Our target is an RNA-binding S4 domain-containing protein from Rhodobacterales.

Target sequence: MSQEARLRVDKWLWQARFFKTRGLAAELVGSGQLRLNGAHVRKAAQVVKPGDTLTFPQGGRIRVIRVLGIGTRRGPAPEAQALYHDLTPEVPRDPAAPAAGPAPSRRERDRARALKRSALE

Starting nanobody, numbered sequentially like the target: QVQLVESGGGLVQPGGSLRLSCAASGSTYTYIFRGWYRQAPGKQRELVAHIFPNGDTNYADSVKGRFTISRDNAKNTVYLQMNSLKPEDTAVYYCNEMGVDSGSGSGRNVKYYDSWGQGTQVTVSS

Predicted complex (target, then binder):
């Protein structure tokens, strides 16, 4: 019988670099907005294992993440990205929202956001 | 609002098979997963299987290798093929969809919703 690796969900979220600090990950878990395999997480000590699916708000969207592994540390981004499969659906824009006429290109807006994000990291 | 209707339950002998269907109407643009839960008398509702928009699946350990979740996007329907049924599979099976309010452009007030069917009884008994 093999022993399955497990880790507290707040530590795993930090290890996988979804949150900069373990405290921020713990705040998400405590808010009741995290789901594990569709069920609300209510226990502070909730653990995850490979194959579990996490659903949570982050960065103004809902992330859908399948756990692929439990790491030993919070490593660099490529190591962290190997711990999960990103299943986050593409959310279309609200079709009732005004589709503004041509404005500065979307590429220009996305580039500005990317530069701001990299400056913060 | 999403409305979910299950069908295909019934009485079957141990070792038998059933196929459950769940037809969805009023679907949102963005759903997180669809799936099946079950609840036996006196027990809490438990996960059976999920299917995600990209086609990935997830199963409870107790049903792996025996049950298969699938979908027909043209009919907006999710299926659960249940093989090698055991008496401990006896339960009411509920179809479920979890989604997110896609009307929010970008927001701090992202809301989930759960939609549940009325359930279909599966009884595995000699």
């Amino acid at each position: 019988m093999s022993q399955e690796a497990r880790l507290r969900v707040d530590k795993w979220l930090w290890q996988a670099r979804f949150f900069k600090t373990r405290g921020l990950a713990a705040e998400l878990v405590g808010s009741g907005q995290l789901r594990l395999n569709g069920a609300h997480v209510r226990k502070a000590a909730q653990v995850v294992k490979p194959g579990d699916t996490l659903t949570f708000p982050q960065g103004g969207r809902i992330r859908v993440i399948r756990v692929l592994g439990i790491g030993t540390r919070r490593g660099p981004a490529p190591e962290a990205q190997a711990l999960y499969h990103d299943l986050t659906p593409e959310v279309p824009r609200d079709p009732a929202a005004p589709a503004a006429g041509p404005a500065p290109s979307r590429r220009e807006r996305d580039r500005a956001r990317a530069l701001k994000r990299s400056a913060l990291e | 609002q999403v409305q979910l209707v299950e069908s295909g339950g019934g009485l079957v002998q141990p070792g038998g098979s059933l196929r459950l269907s769940c037809a969805a109407s009023g679907s949102t643009y963005t759903y997180i997963f669809r799936g099946w839960y079950r609840q036996a008398p006196g027990k809490q509702r438990e996960l059976v299987a999920h299917i995600f928009p990209n086609g990935d699946t997830n199963y409870a350990d107790s049903v792996k290798g025996r049950f298969t979740i699938s979908r027909d996007n043209a009919k907006n329907t999710v299926y659960l093929q249940m093989n090698s049924l055991k008496p401990e599979d006896t339960a009411v099976y509920y179809c479920n969809e979890m989604g997110v309010d896609s009307g929010s452009g970008s927001g701090r007030n992202v809301k989930y919703y759960d939609s549940w069917g009325q359930g279909t009884q599966v009884t595995v008994s000699s």

The structures and binding effects we discuss may be plausible, but they are computed, not measured.

## Trial 1

Where Tyr31Ile, Asn58Leu and Asp114Gln are made, the nanobody's predicted affinity slips. In the parent, our best design so far, Asn58 hydrogen-bonds to target Asn37, Asp114 forms a salt bridge with target Arg35, and Tyr31 grazes target Pro89. The variant has no reliable pose, but leucine cannot make side-chain hydrogen bonds and glutamine has no charge, so both polar links may suffer.

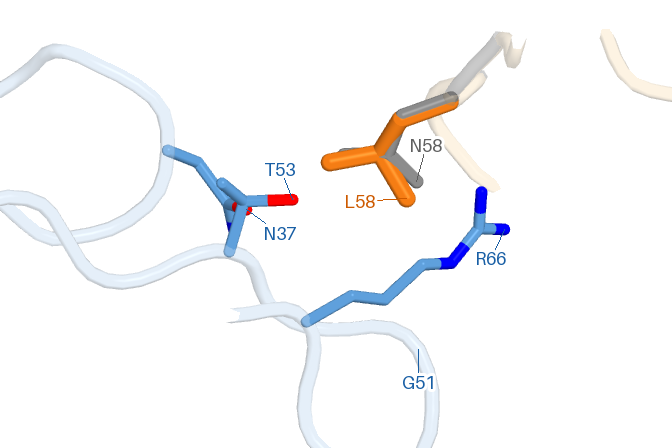
Asn58Leu overlaid on the parent's pose near target Asn37 and Arg66, with the old side chain gray, the new orange and target residues blue. Throughout, dashed lines are the polar contacts of just the one model drawn; the text follows the consensus of the predictions, so the two can differ.

## Trial 2

Carrying His50Glu and Thr57Trp, the nanobody is predicted to be a weaker binder than the parent. In CDR2, His50 rests against target Asn37, and Thr57's backbone hydrogen-bonds to target Arg66. We trade a ring for a negative charge and a small residue for a bulky one. Either could disturb the fit; the variant's placement is too uncertain to tell.

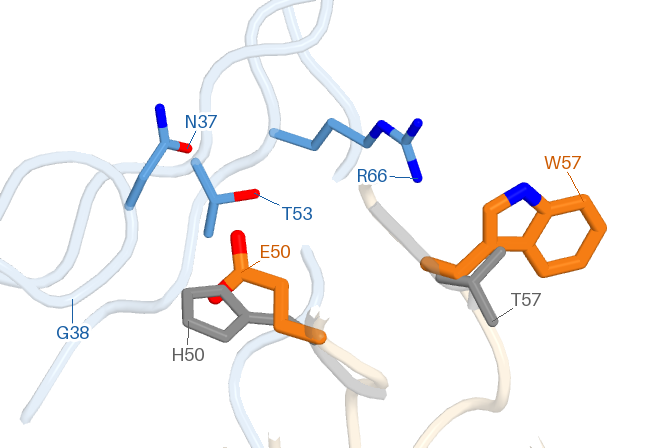
His50Glu and Thr57Trp overlaid on the parent's pose near target Asn37 and Arg66.

## Trial 3

Versus the parent, the Tyr29Trp, Thr30Lys and Tyr112Lys variant is expected to be the weaker binder. The parent's Tyr29 has no lasting contact, but Thr30 touches target Val91, and Tyr112 lies against target Thr55 and Ile62 while hydrogen-bonding to the target's Phe56 backbone. No clear pose emerges, though charged lysines seem poor partners for these largely nonpolar surfaces.

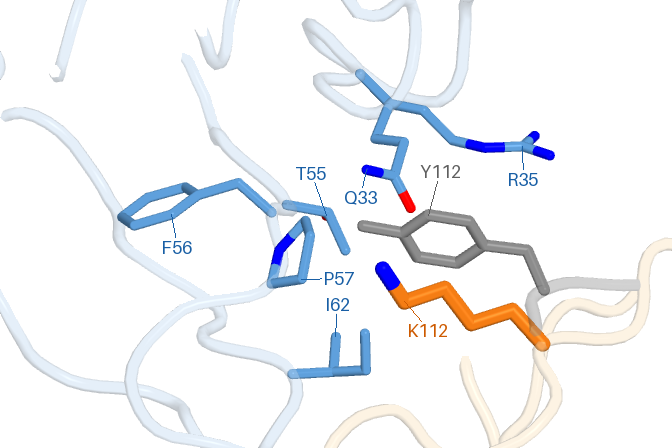
Tyr112Lys overlaid on the parent's pose near target Thr55, Phe56 and Ile62.

## Trial 4

With Asp56Trp and Asn58Thr, the variant is predicted to bind less strongly than the parent. Asp56 only skims target Arg66, His85 and Leu87, while Asn58 bonds to target Asn37. Tryptophan may crowd the site, or threonine may fall short of that bond, but we have no dependable pose to check.

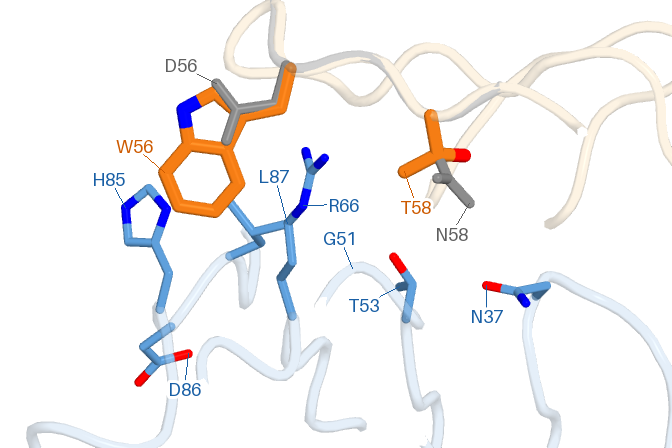
Asp56Trp and Asn58Thr overlaid on the parent's pose near target Asn37, Arg66 and Leu87.

## Trial 5

What Tyr29Phe and Thr30Ile do to predicted binding is improve it. Nanobody position 29 still makes no steady contact. Where Thr30 touched target Val91, Ile30 also reaches target Pro89 and Pro92, a hydrophobic stretch that plausibly suits isoleucine. The pose shifts, pulling the nanobody's Phe33 off target Gly38, and its Val100 and Val110 off target Ile62. Both mutations carry forward.

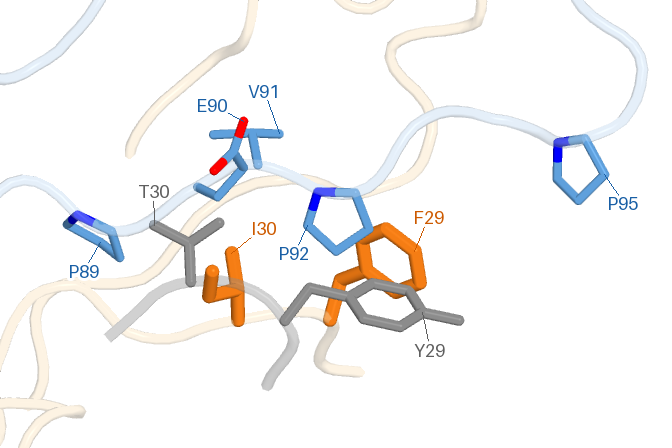
Thr30Ile and Tyr29Phe beside target Pro89, Val91 and Pro92.

## Trial 6

Modelled binding deteriorates sharply after Phe29Tyr, Ile32Val and Tyr113Ser. Of the three parent residues, only Ile32 consistently meets the target, at Val64 and Pro89. The shorter valine may loosen that packing, though the other mutations could affect loop shape, and the variant cannot be placed reliably.

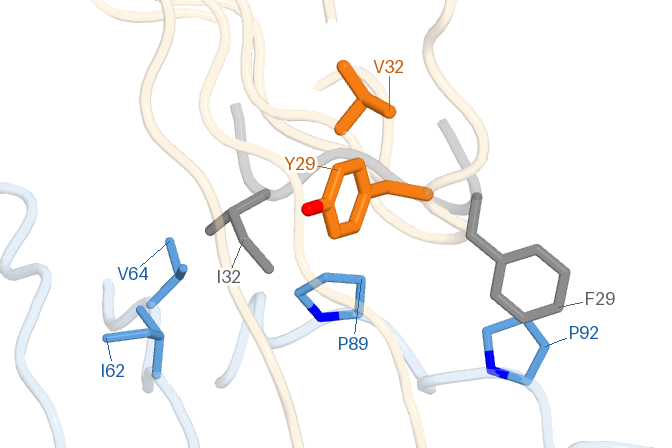
Ile32Val and Phe29Tyr overlaid on the parent's pose near target Val64 and Pro89.

## Trial 7

Where Phe52Gln, Asp56Asn and Thr57Tyr are made, predicted affinity drops steeply. The parent's Phe52 covers target Thr53, Val64 and Leu87, with Asp56 at the edge and Thr57's backbone bonded to target Arg66. The new pose is unresolved, but flexible, polar glutamine is probably a poor substitute for a ring on this hydrophobic patch.

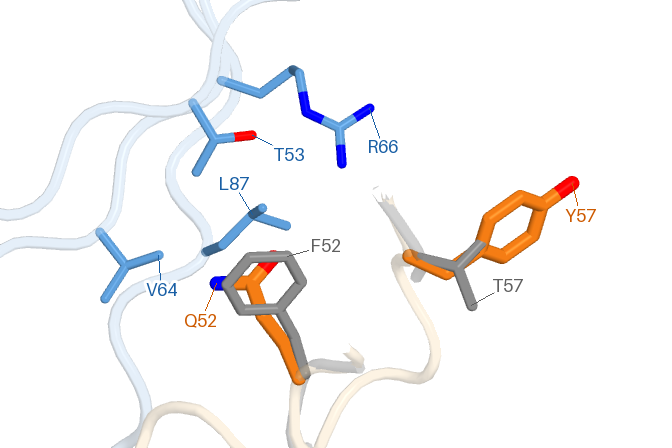
Phe52Gln and Thr57Tyr overlaid on the parent's pose near target Val64, Arg66 and Leu87.

## Trial 8

Carrying Phe29Val, Tyr31Asn and Tyr112Phe, the nanobody is predicted to be a weaker binder than the parent. Phe29 and Tyr31 have little or no target contact, whereas Tyr112 now leans on target Arg61 and Ile62 and hydrogen-bonds to the latter's backbone. Losing its hydroxyl might matter, but without a trustworthy pose we cannot separate that from the CDR1 changes.

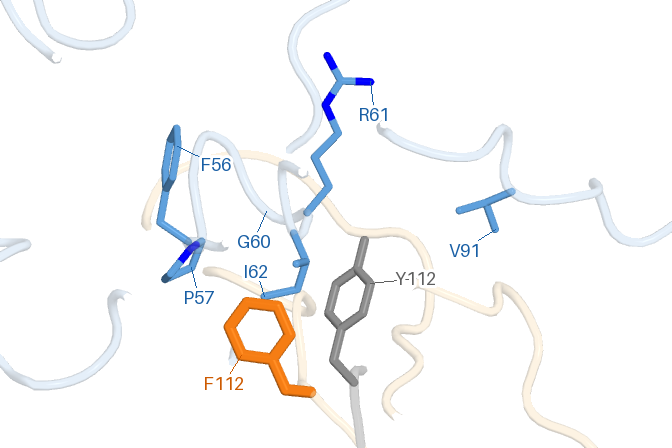
Tyr112Phe overlaid on the parent's pose near target Arg61 and Ile62.

## Trial 9

Versus the parent, the Tyr31Leu, Asn54Gln and Gly103Ser variant is computed to be the stronger binder. Asn54 merely brushed target His85 and Leu87; Gln54, one methylene longer, nestles against Leu87 and hydrogen-bonds to its backbone. Leu31 still just grazes target Pro89, and Ser103, like the glycine, has no steady partner. Glutamine's reach is a plausible explanation, although the nanobody also adopts a different pose. All three mutations stay.

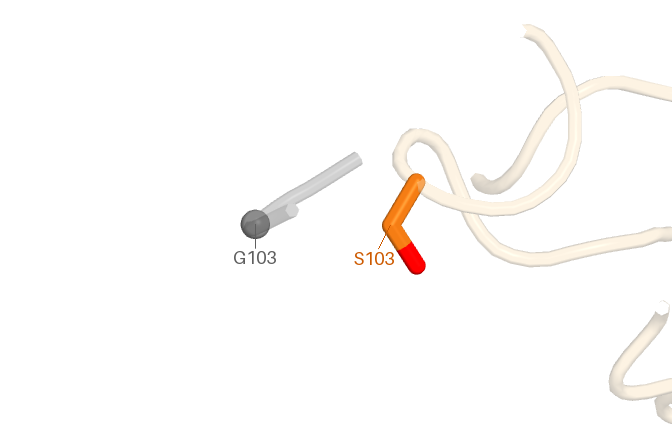
Gly103Ser with the old binder overlaid on the new pose, and no target residue close enough to draw.

## Trial 10

With Asn58His, Gly107His and Asn109Thr, the variant is expected to bind far less strongly than the parent. There, Asn58 lightly touches target Asn37, Gly51 and Thr53, Gly107 skirts target Gly60, and Asn109 hydrogen-bonds to target Gln33. The new pose is uncertain; losing that bond, or glycine's flexibility in CDR3, could contribute.

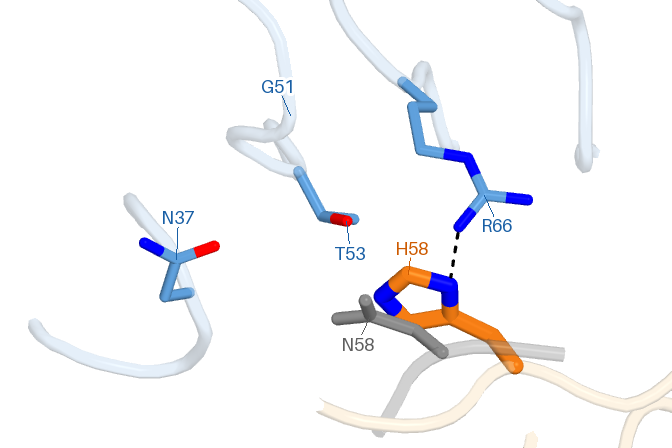
Asn58His beside target Asn37, Gly51, Thr53 and Arg66.

## Trial 11

Together, Phe52Tyr, Met98Leu and Tyr112Gly improve predicted binding. Tyr52 keeps target Val64 and Leu87 but leaves Thr53, and Leu98 keeps target Arg35 but leaves Thr55. Gly112 only brushes target Ile62, giving up tyrosine's broad packing and its bonds to the target's Gln33 and Thr55 backbones.

As the pose shifts, the nanobody's Asn58 regains its bond to target Asn37 and its Val110 meets target Gly60 and Arg61, while other contacts vanish. These contacts do not readily explain the gain. We carry all three mutations forward.

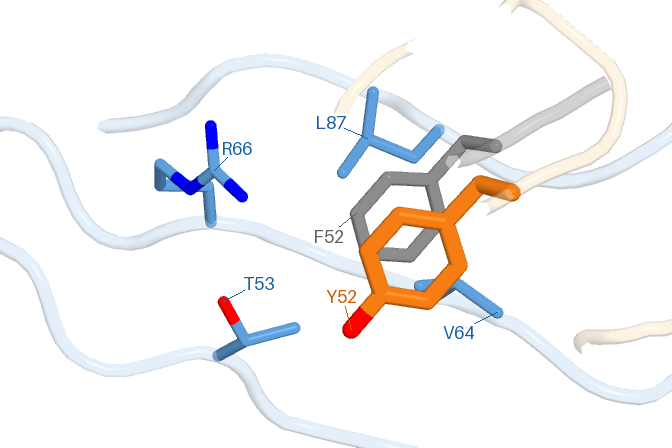
Phe52Tyr beside target Thr53, Val64 and Leu87.

## Trial 12

Modelled binding improves after Gly105Leu and Gly112Tyr. Leu105 lies against target Arg61 and Ile62, where glycine had no steady contact. The restored Tyr112 again bonds to the target's Gln33 and Thr55 backbones and packs against those residues, Arg35 and Ile62. The pose adjusts, bringing the nanobody's Ile32 onto target Thr55 and Val64 while its Ile30 leaves target Val91. Fuller coverage around target Ile62 plausibly helps, and this becomes the parent.

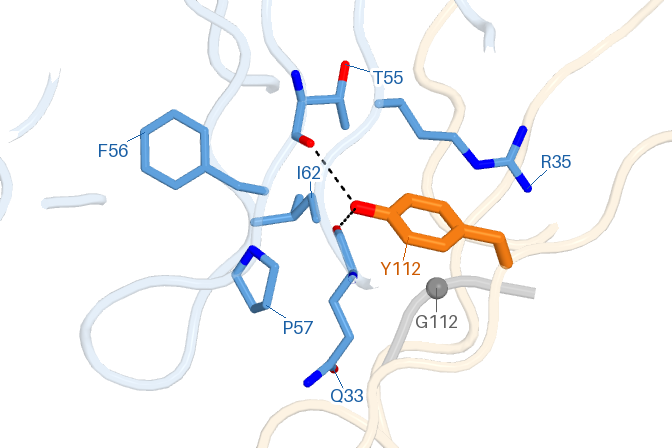
Gly112Tyr beside target Gln33, Arg35, Thr55 and Ile62.

## Trial 13

Where Tyr52Phe and Leu98Ile are made, predicted affinity falls sharply. Phe52 touches the same target residues as the parent's tyrosine: Thr53, Val64 and Leu87. Leu98 grazed target Arg35, whereas Ile98 meets target Gly38, and the nanobody's Asp56 gains a hydrogen bond to target His85. Nothing in these contacts accounts for so large a loss.

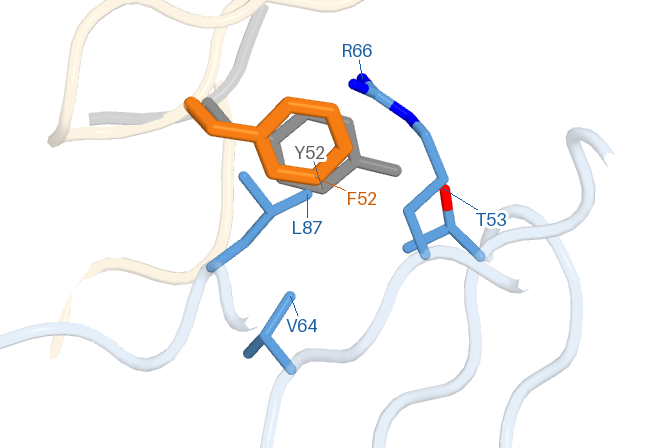
Tyr52Phe beside target Thr53, Val64 and Leu87.

## Trial 14

Carrying Tyr52Phe, Gln54Asn and Leu105Gly, the nanobody is expected to be a weaker binder than the parent. Phe52 again keeps the same neighbours. Asn54 loses glutamine's bonds to the target's Leu87 and Thr88 backbones, and Gly105 leaves target Arg61 and Ile62. Those losses may outweigh contacts gained as the pose moves. Notice that this trial and the previous one both remove Tyr52's hydroxyl, though neither isolates it.

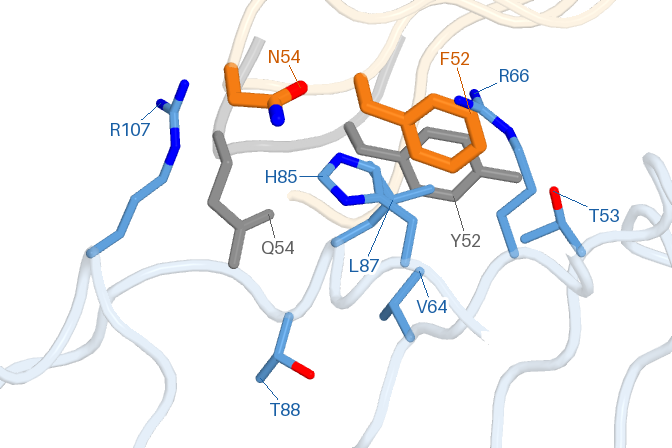
Tyr52Phe and Gln54Asn beside target Val64, Leu87 and Thr88.

## Trial 15

Versus the parent, the Ile32Leu and Phe33Leu variant is predicted to be much the weaker binder. Leu32 keeps isoleucine's contacts with target Thr55, Ile62 and Val64 and adds Pro89. Leu33 only skims target Gly38, where Phe33 sat snugly, and the shifted pose takes the nanobody's Ile30 off target Pro89. New hydrogen bonds appear elsewhere, so the loss may reflect shape: a flat ring can lie closely against glycine.

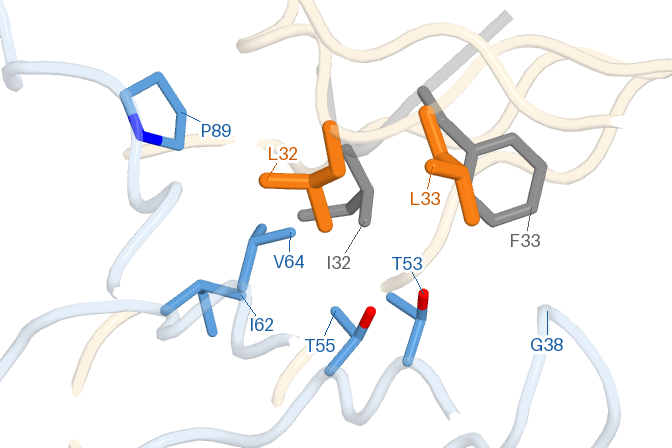
Ile32Leu and Phe33Leu beside target Gly38, Thr55, Ile62 and Val64.

## Trial 16

With Asn58Asp and Asn109His, the variant is predicted to bind about as strongly as the parent. Two glancing contacts become firmer in a shifted pose: Asp58 forms a salt bridge with target Arg66, and His109 rests on target Gln33. The cost of shedding water may offset the new pairing. We keep the parent.

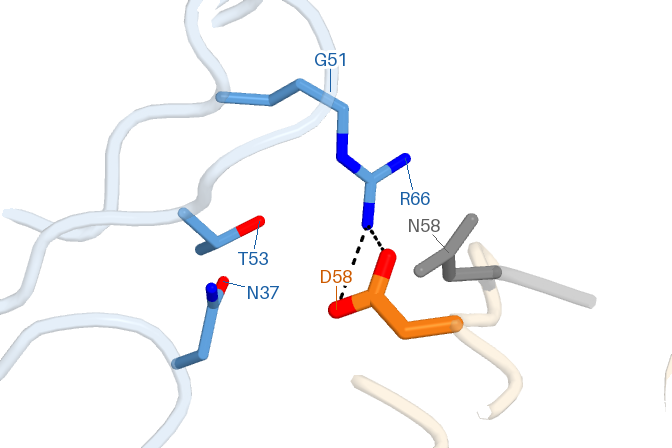
Asn58Asp beside target Asn37 and Arg66.

## What this target wants

The best design comes from trial 12 and is predicted to bind far better than the start, with a confidently modelled interface.

Final sequence: QVQLVESGGGLVQPGGSLRLSCAASGSTFILIFRGWYRQAPGKQRELVAHIYPQGDTNYADSVKGRFTISRDNAKNTVYLQMNSLKPEDTAVYYCNELGVDSSSLSGRNVKYYDSWGQGTQVTVSS

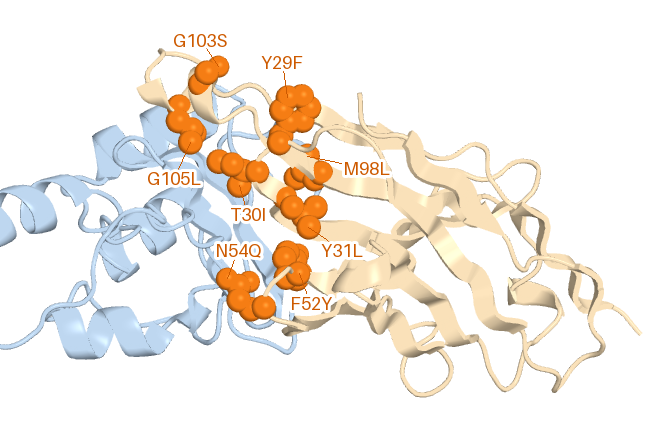
The final complex, with the target pale blue, the nanobody pale orange and side chains differing from the start as orange spheres.

Because mutations came in groups, individual preferences are inferences. The predictions favor hydrophobic cover for the target's Ile62, Val64, Leu87 and Pro89, supplied by the nanobody's Ile30, Ile32, Tyr52, Val100 and Leu105, and a ring at position 33 against target Gly38.

They also favor polar groups that reach their partners. On the nanobody, Gln54 bonds to the target's Leu87 and Thr88 backbones, Thr57's backbone meets target Arg66, and Asp114 pairs with target Arg35. Tyr112 combines packing with backbone hydrogen bonds, although one improved design does without it.

The predictions discourage charged or polar replacements on the hydrophobic patches, shortening Gln54 or Leu105, and assuming that swaps between isoleucine, leucine and valine are harmless. An extra salt bridge or hydrogen bond does not guarantee stronger predicted binding.